# A nanobody against a DUF1499 domain-containing protein

The target is a DUF1499 domain-containing protein from Prochlorococcus: MALDSSGNLSDCLIKTNCIRVEWSFSNLNESFDALVNIASSLPRVTKIESNQNYWHGVVRSFVFRFPDDLEILKIPSKKIIQVKSASRIGVGDLGVNQKRIKDLYSELQKSI

The starting binder is a 123-residue nanobody: QVQLVETGGGLVQPGGSLRLSCTASGFLFEFNNMYWVRQAPGKGLEWLSEIRWYDDSTSYADSVKGRFTISRDNAKNTLYLQMNSLQPDDTAVYFCAKGRAGDVSGLEGLNYWGQGTQVTVSS

Predicted starting complex, target first:
């Protein structure tokens, strides 16, 4: 669990291979659970850690198997969900992490 | 550090037009919902318009619908409000604001806003 001292997902170290967003939902628990189910169903994902407020998986690309960390954090006191997608290696990601975030948001909208 | 800086306010005659701009920095502009809000003298905050990050869909308060148009340029990190057919009741300080993506909208969805720009509609 890569939380900072304020209980947030840590900021991106390298902006060109990492994205962190915050989303607000009126039904926070339902939205978190739906998002975790969507993330857990991604191709080539391995769950690392999961609890009531946190989910972490590693997603690997099809051809080169490059590992990206995907983290989802529910912060009930602020009624938000933080999502971070970050490549473990390299300094660029060919837009993969941003695309993953867009796709996750789109799938979440369909399910809730 | 999130910064939102509004420009383009001023004095205009009734029936006139103005375009407000808001330059943003310190956050992923494209991945956030953006808003215009105003505060008339002696009044509370009035939500005016929203442009959503994912599909650039827009919403407007009834008081400005058909007269105001929100838009954004993600390459310039800039939000716009085109205001047409301005009337004295539109006199206010206009604020640019950001909110998080998701299904929470309106004033409760905002988490940062700027210092505002004054718009005065008077003959």
């Amino acid at each position: 669990m890569a939380l900072d001292s304020s209980g947030n997902l840590s900021d991106c170290l390298i902006k060109t291979n990492c994205i962190r967003v915050e989303w607000s939902f009126s039904n926070l628990n339902e939205s978190f659970d739906a998002l975790v189910n969507i993330a857990s169903s991604l191709p080539r994902v391995t769950k690392i850690e999961s609890n009531q407020n946190y989910w972490h998986g590693v997603v690997r690309s099809f051809v080169f198997r490059f590992p990206d960390d995907l983290e989802i954090l529910k912060i009930p006191s602020k009624k938000i969900i933080q999502v971070k997608s970050a490549s473990r290696i390299g300094v660029g990601d060919l837009g993969v992490n941003q695309k993953r975030i867009k796709d996750l948001y789109s799938e979440l909208q369909k399910s809730i | 550090q999130v910064q939102l800086v509004e420009t383009g306010g001023g004095l205009v005659q009734p029936g006139g037009s103005l375009r407000l701009s808001c330059t943003a920095s310190g956050f992923l502009f494209e991945f956030n919902n953006m808003y215009w809000v105003r505060q008339a003298p002696g009044k509370g905050l009035e939500w005016l318009s929203e442009i959503r990050w994912y599909d650039d869909s827009t919403s407007y308060a009834d008081s400005v619908k058909g007269r105001f148009t929100i838009s954004r340029d993600n390459a310039k990190n800039t939000l716009y409000l085109q205001m047409n057919s301005l009337q004295p009741d539109d006199t206010a300080v206009y604020f640019c604001a950001k909110g998080r993506a998701g299904d929470v909208s309106g004033l409760e969805g905002l988490n940062y806003w700027g210092q505002g720009t004054q718009v005065t509609v008077s003959s």

The site joins a strand, I19 to S24, with a helix face running from Q98 to Q109. It also takes in the loop residues F25 and S26, and I80 on another strand. Numbering is sequential along each chain and follows no antibody scheme. All structures and outcomes here are computed predictions, plausible but untested by experiment.

## CDR2 and the helix

The first design makes the change Y54L in CDR2, where tyrosine lies against target K102, Y105 and S106 and hydrogen-bonds to the serine. The predicted grip on the target tightens greatly. Leucine keeps K102 and Y105 but gives up S106, suggesting that nonpolar fit matters more here than the hydrogen bond. This design becomes the current lead.

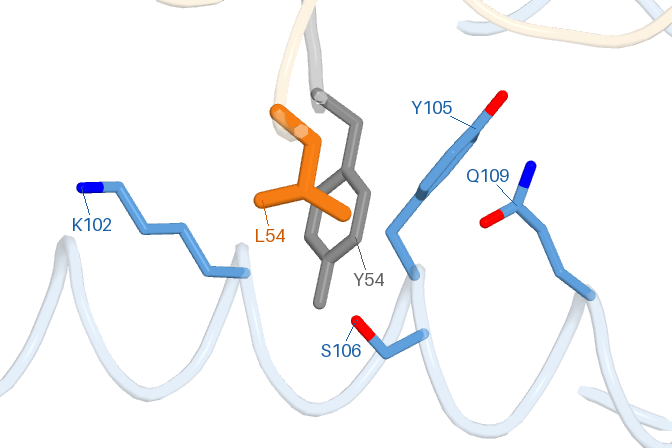
Y54L beside target K102, Y105, S106 and Q109, with the old side chain gray, the new one orange and target residues blue. The close-ups each come from a single predicted structure, whose polar contacts are dashed; the text goes by what most predictions agree on, which may be fewer bonds.

## CDR3 and the strand

R100N/A101G alters two CDR3 neighbours. R100 forms a salt bridge with target E22 and touches W23, S24 and I80, while A101 meets W23 and Y105 and pairs its backbone with S24. Together the changes sharply lower predicted affinity. N100 only hydrogen-bonds to S24, and G101 pairs with E22 instead. Binder E30, G102 and D103 also lose polar links to target K102, Y105 and S26, respectively, so the interface may have shifted as a whole.

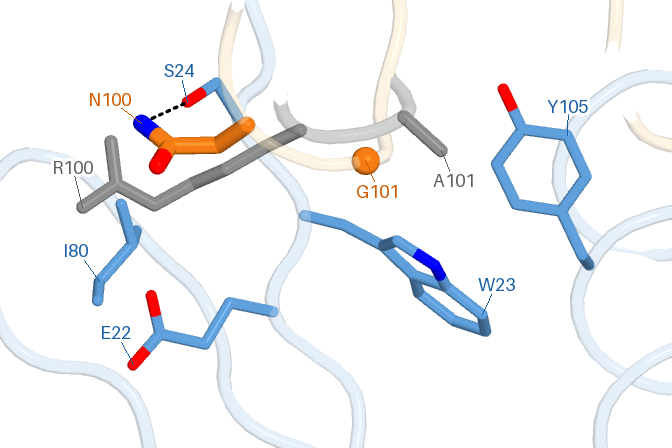
R100N/A101G with target E22, W23, S24, I80 and Y105.

R100L/N111Q replaces the same arginine along with CDR3's N111, which only grazes target E22. The pair is predicted to bind far worse than the current lead. L100 rests on E22 and S24, while Q111 remains marginal. Leucine's lack of a polar group is a plausible cause, though the two changes are not separated.

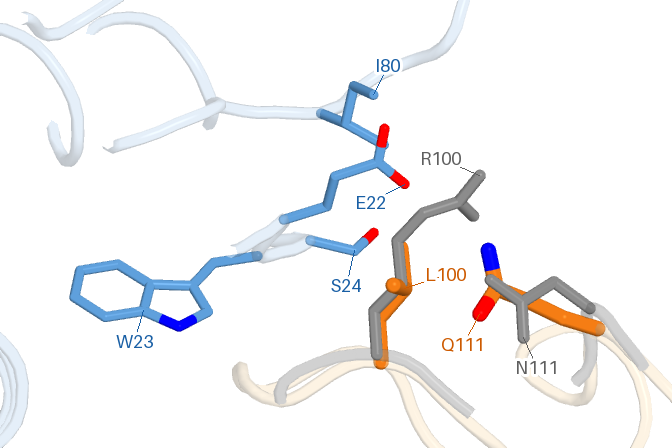
R100L/N111Q with target E22, W23, S24 and I80.

R100N alone removes the charge that pairs with target E22. The expectation is that binding stays about the same, and the current lead is kept. Asparagine contacts E22 and W23 and hydrogen-bonds to S24, which apparently makes up for the salt bridge.

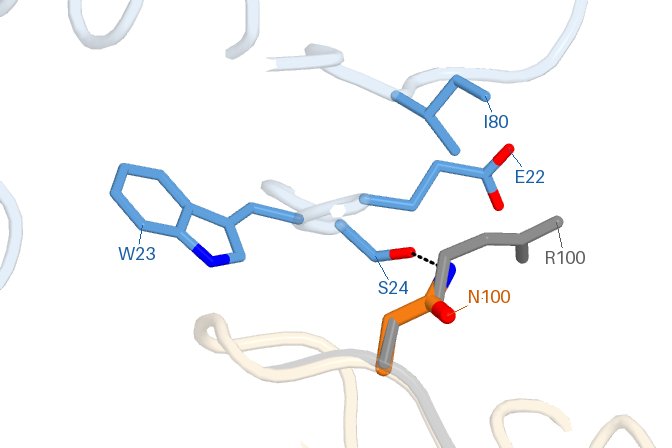
R100N with target E22, W23, S24 and I80.

R100G deletes the side chain that spans target E22, W23, S24 and I80. The modelled grip loosens greatly, and no reliable binding arrangement emerges. Unlike asparagine, glycine offers no substitute side-chain contacts, and it may also make the loop too flexible.

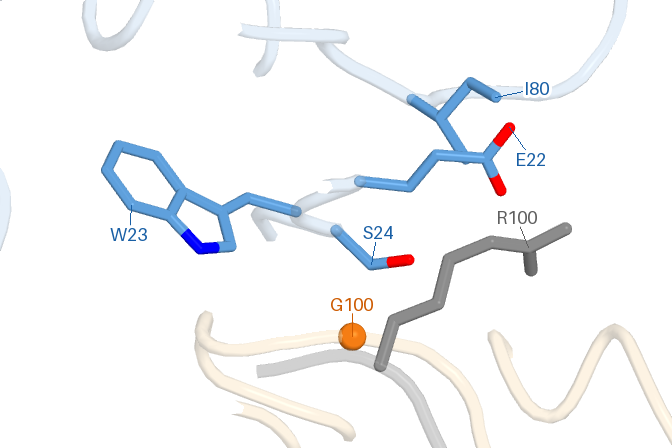
R100G with target E22, W23, S24 and I80.

## Between strand and helix, and along the adjoining loop

F31S/R100Q combines another replacement of the E22 salt bridge with a change in CDR1, where F31 nestles among target I19, V21, Q98, I101 and K102. Computed affinity falls steeply, and the binder has no dependable placement. Serine is probably too small and polar for this pocket, although glutamine may share the blame.

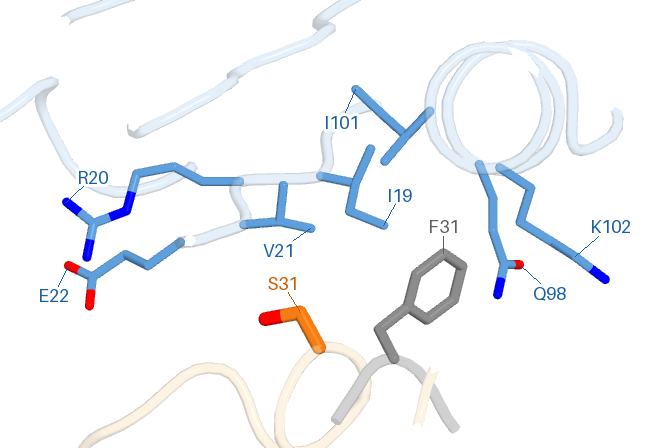
F31S with target I19, R20, V21, E22, Q98, I101 and K102.

L54F/D103G enlarges the leucine lying on target K102 and Y105 and removes a CDR3 aspartate. That residue pairs with the backbone of target S24, touches F25 and hydrogen-bonds to both the backbone and side chain of S26. The design is predicted to bind much worse. Its contacts cannot be assigned, but lost bonds to S26 or crowding at the helix could be responsible.

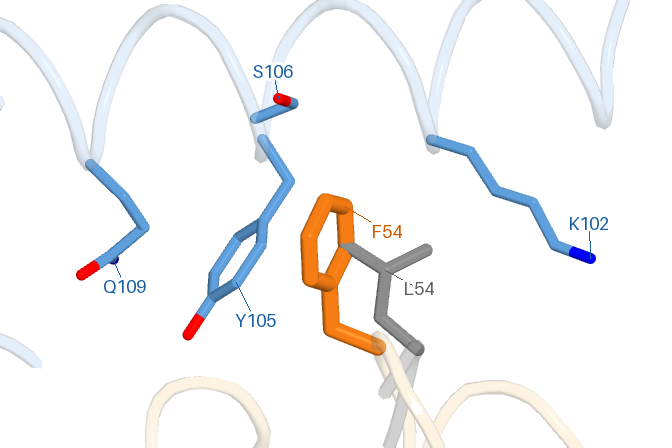
L54F with target K102, Y105, S106 and Q109.

F31M puts a flexible chain in place of the ring that bridges strand and helix. The prediction is that it weakens binding. Methionine retains target I19, Q98, I101 and K102 but misses V21, while binder E30 gains a hydrogen bond to Q98. Phenylalanine seems to fill the pocket more completely.

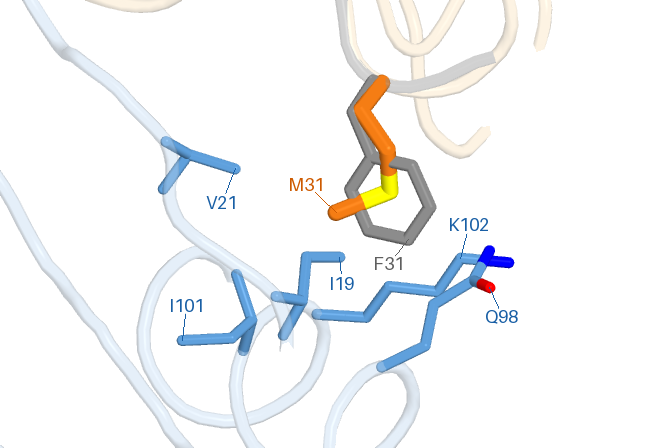
F31M with target I19, V21, Q98, I101 and K102.

W53E exchanges the CDR2 tryptophan lying against target K102 and Y105 for an acid. The predicted grip slackens severely, leaving no trustworthy complex. Glutamate could in principle pair with the lysine, but this surface probably needs broad nonpolar cover.

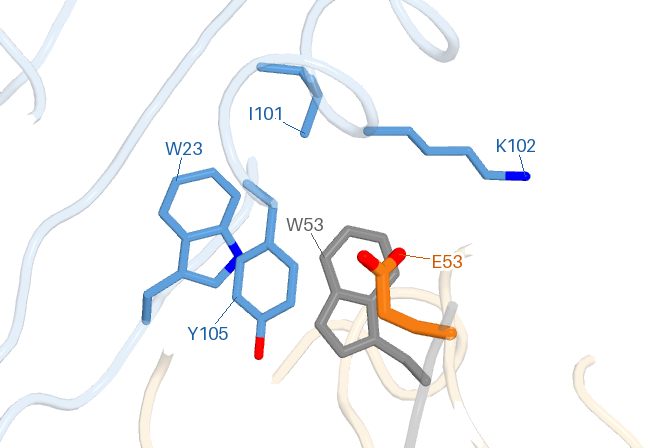
W53E with target W23, I101, K102 and Y105.

E30G/F31H removes CDR1's salt bridge to target K102 and replaces the phenylalanine beside I19 and V21. This greatly lowers modelled affinity, and the binder's position becomes uncertain. A polar ring in a largely hydrophobic pocket and the missing charge pair may both contribute.

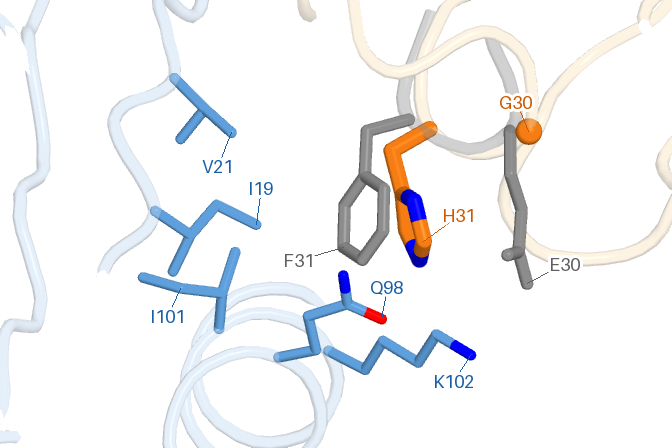
E30G/F31H laid onto the earlier design's pose, with target I19, V21, Q98, I101 and K102.

F31Y/D103Q adds a hydroxyl to the same pocket ring and replaces the aspartate bonded to target S26. The variant is expected to bind far worse, and it finds no convincing fit. The pocket may lack room for the hydroxyl, or the longer, neutral glutamine may suit S26 poorly.

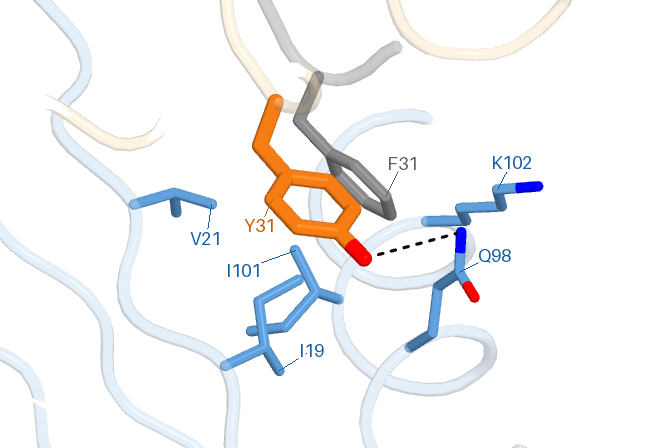
F31Y with target I19, V21, Q98, I101 and K102.

L54Y/D103L restores tyrosine at the contact with target K102 and Y105 and makes the partner of S26 nonpolar. The forecast is much weaker binding, with no clear geometry to inspect. The first design already argues against tyrosine here, and a leucine side chain at 103 cannot hydrogen-bond, so both changes may cost something.

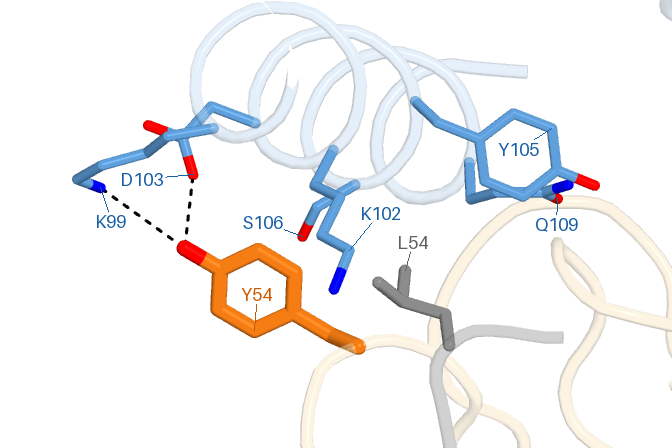
L54Y with the target's K99, K102, D103, Y105, S106 and Q109.

D103G/N111S removes that aspartate's side chain and shortens the asparagine at the fringe of target E22. The computed grip loosens greatly, and the complex is poorly defined. Every design replacing binder D103 fares badly, which points to its bonds with S26, although each carries a second change.

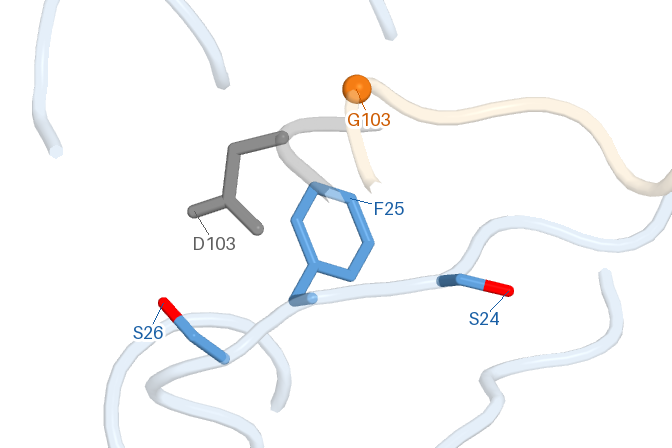
D103G with target S24, F25 and S26.

## Around target W23 and Y105

A101G alone removes a methyl group from the CDR3 residue that touches target W23 and Y105 and pairs with S24. It raises predicted affinity and joins Y54L in the current lead. G101 makes backbone hydrogen bonds with both E22 and S24, although binder R100 loses contact with W23 and S24. Glycine probably lets the loop align more closely with the strand. Since R100N alone is neutral, the large loss with R100N/A101G implies that these neighbours depend on each other.

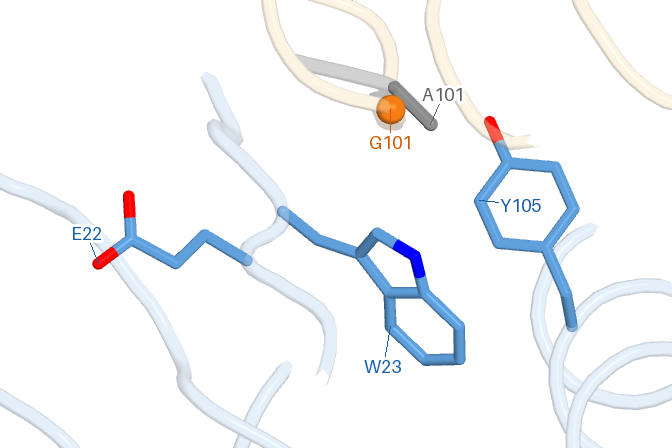
A101G with target E22, W23 and Y105.

R100H replaces an arginine that now touches target I80 and forms a salt bridge with E22. The design is predicted to bind worse than the current lead. Histidine hydrogen-bonds to E22 and contacts W23, S24 and I80, yet next to G101 this wider contact apparently fails to replace the charge pair.

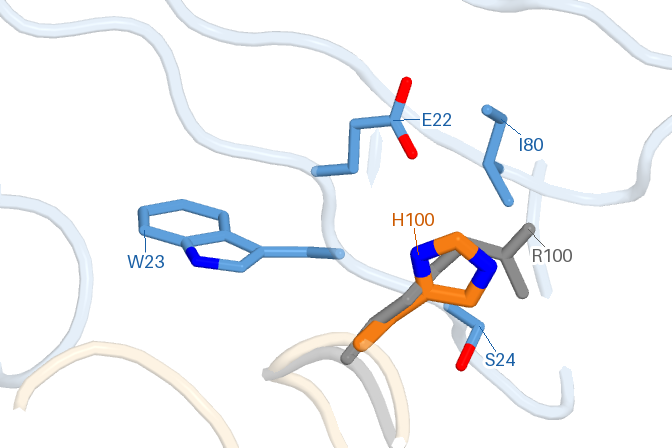
R100H with target E22, W23, S24 and I80.

W53F/L110I shrinks the CDR2 ring, now against target W23, K102 and Y105, and alters a CDR3 leucine with no consistent target contact. The expectation is stronger binding, and both changes enter the current lead. F53 keeps the same partners, binder L54 gains contact with S106, and I110 still has no steady partner. The smaller ring may seat CDR2 better, but an indirect effect of isoleucine cannot be excluded.

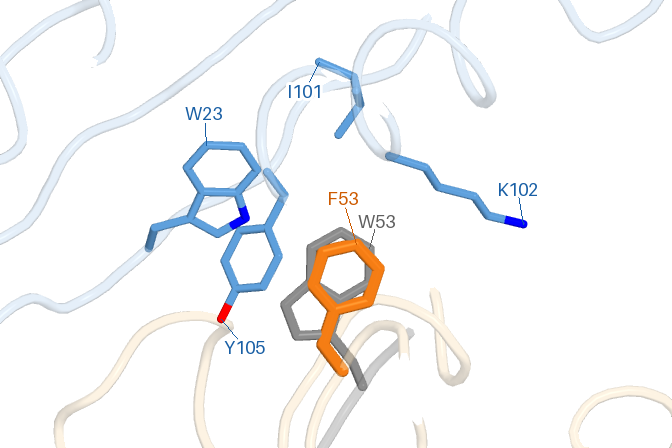
W53F with target W23, I101, K102 and Y105.

G102M adds a side chain to the CDR3 glycine whose backbone hydrogen-bonds to target Y105. The predicted grip weakens drastically, and the binder cannot be placed reliably. The position probably lacks room for methionine or needs a backbone shape that favors glycine.

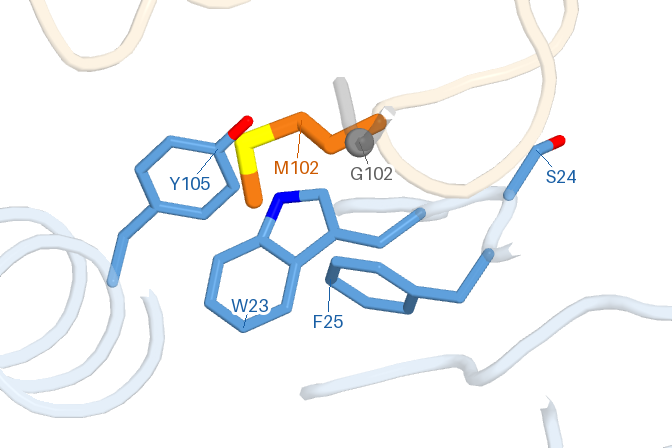
G102M laid onto the earlier design's pose, with target W23, S24, F25 and Y105.

R100Y/G102Y replaces that glycine and the arginine currently touching target E22, W23 and I80. Modelled affinity drops steeply, with no credible bound structure. Bulk at 102 is again a likely cause, perhaps compounded by loss of the E22 salt bridge.

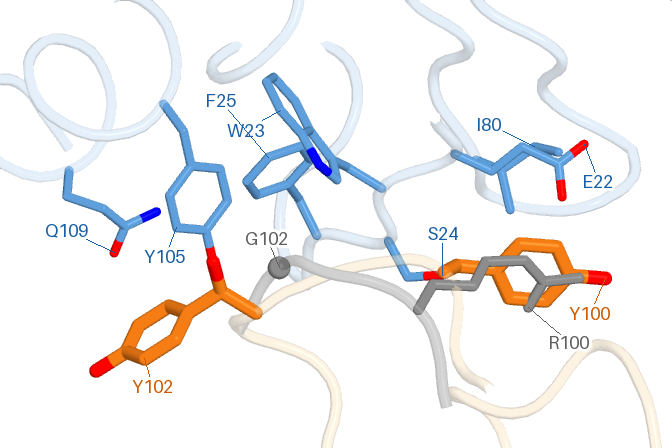
R100Y/G102Y with target E22, W23, S24, F25, I80, Y105 and Q109.

## The whole interface

The best design carries W53F/Y54L/A101G/L110I. Its interface is modelled with confidence, and it is predicted to bind far better than the starting nanobody.

Its sequence is: QVQLVETGGGLVQPGGSLRLSCTASGFLFEFNNMYWVRQAPGKGLEWLSEIRFLDDSTSYADSVKGRFTISRDNAKNTLYLQMNSLQPDDTAVYFCAKGRGGDVSGLEGINYWGQGTQVTVSS

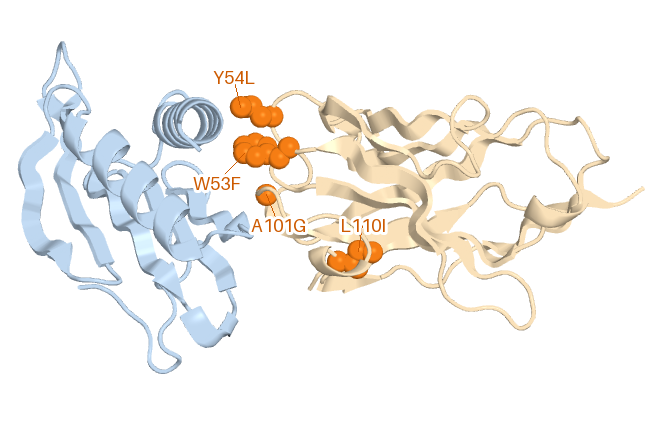
The final complex, with the target pale blue, the binder pale orange and side chains that differ from the start as orange spheres.

The predictions favor a binder that combines nonpolar packing on the helix with backbone pairing along the strand. Phenylalanine at 31 best fills the pocket between them, flanked by L28 on target I19 and E30 paired with target K102. On the helix, they favor an aromatic ring at 53 and leucine at 54.

In CDR3, they favor glycines at 101 and 102, aspartate at 103 facing target S26, and the retained V104 against S24 and F25. Arginine is the safest choice at 100, since asparagine matches it only beside A101. The choices to avoid are smaller or more polar residues at 31, an acid at 53, tyrosine at 54, glycine at 100, bulk at 102 and probably any loss of binder D103.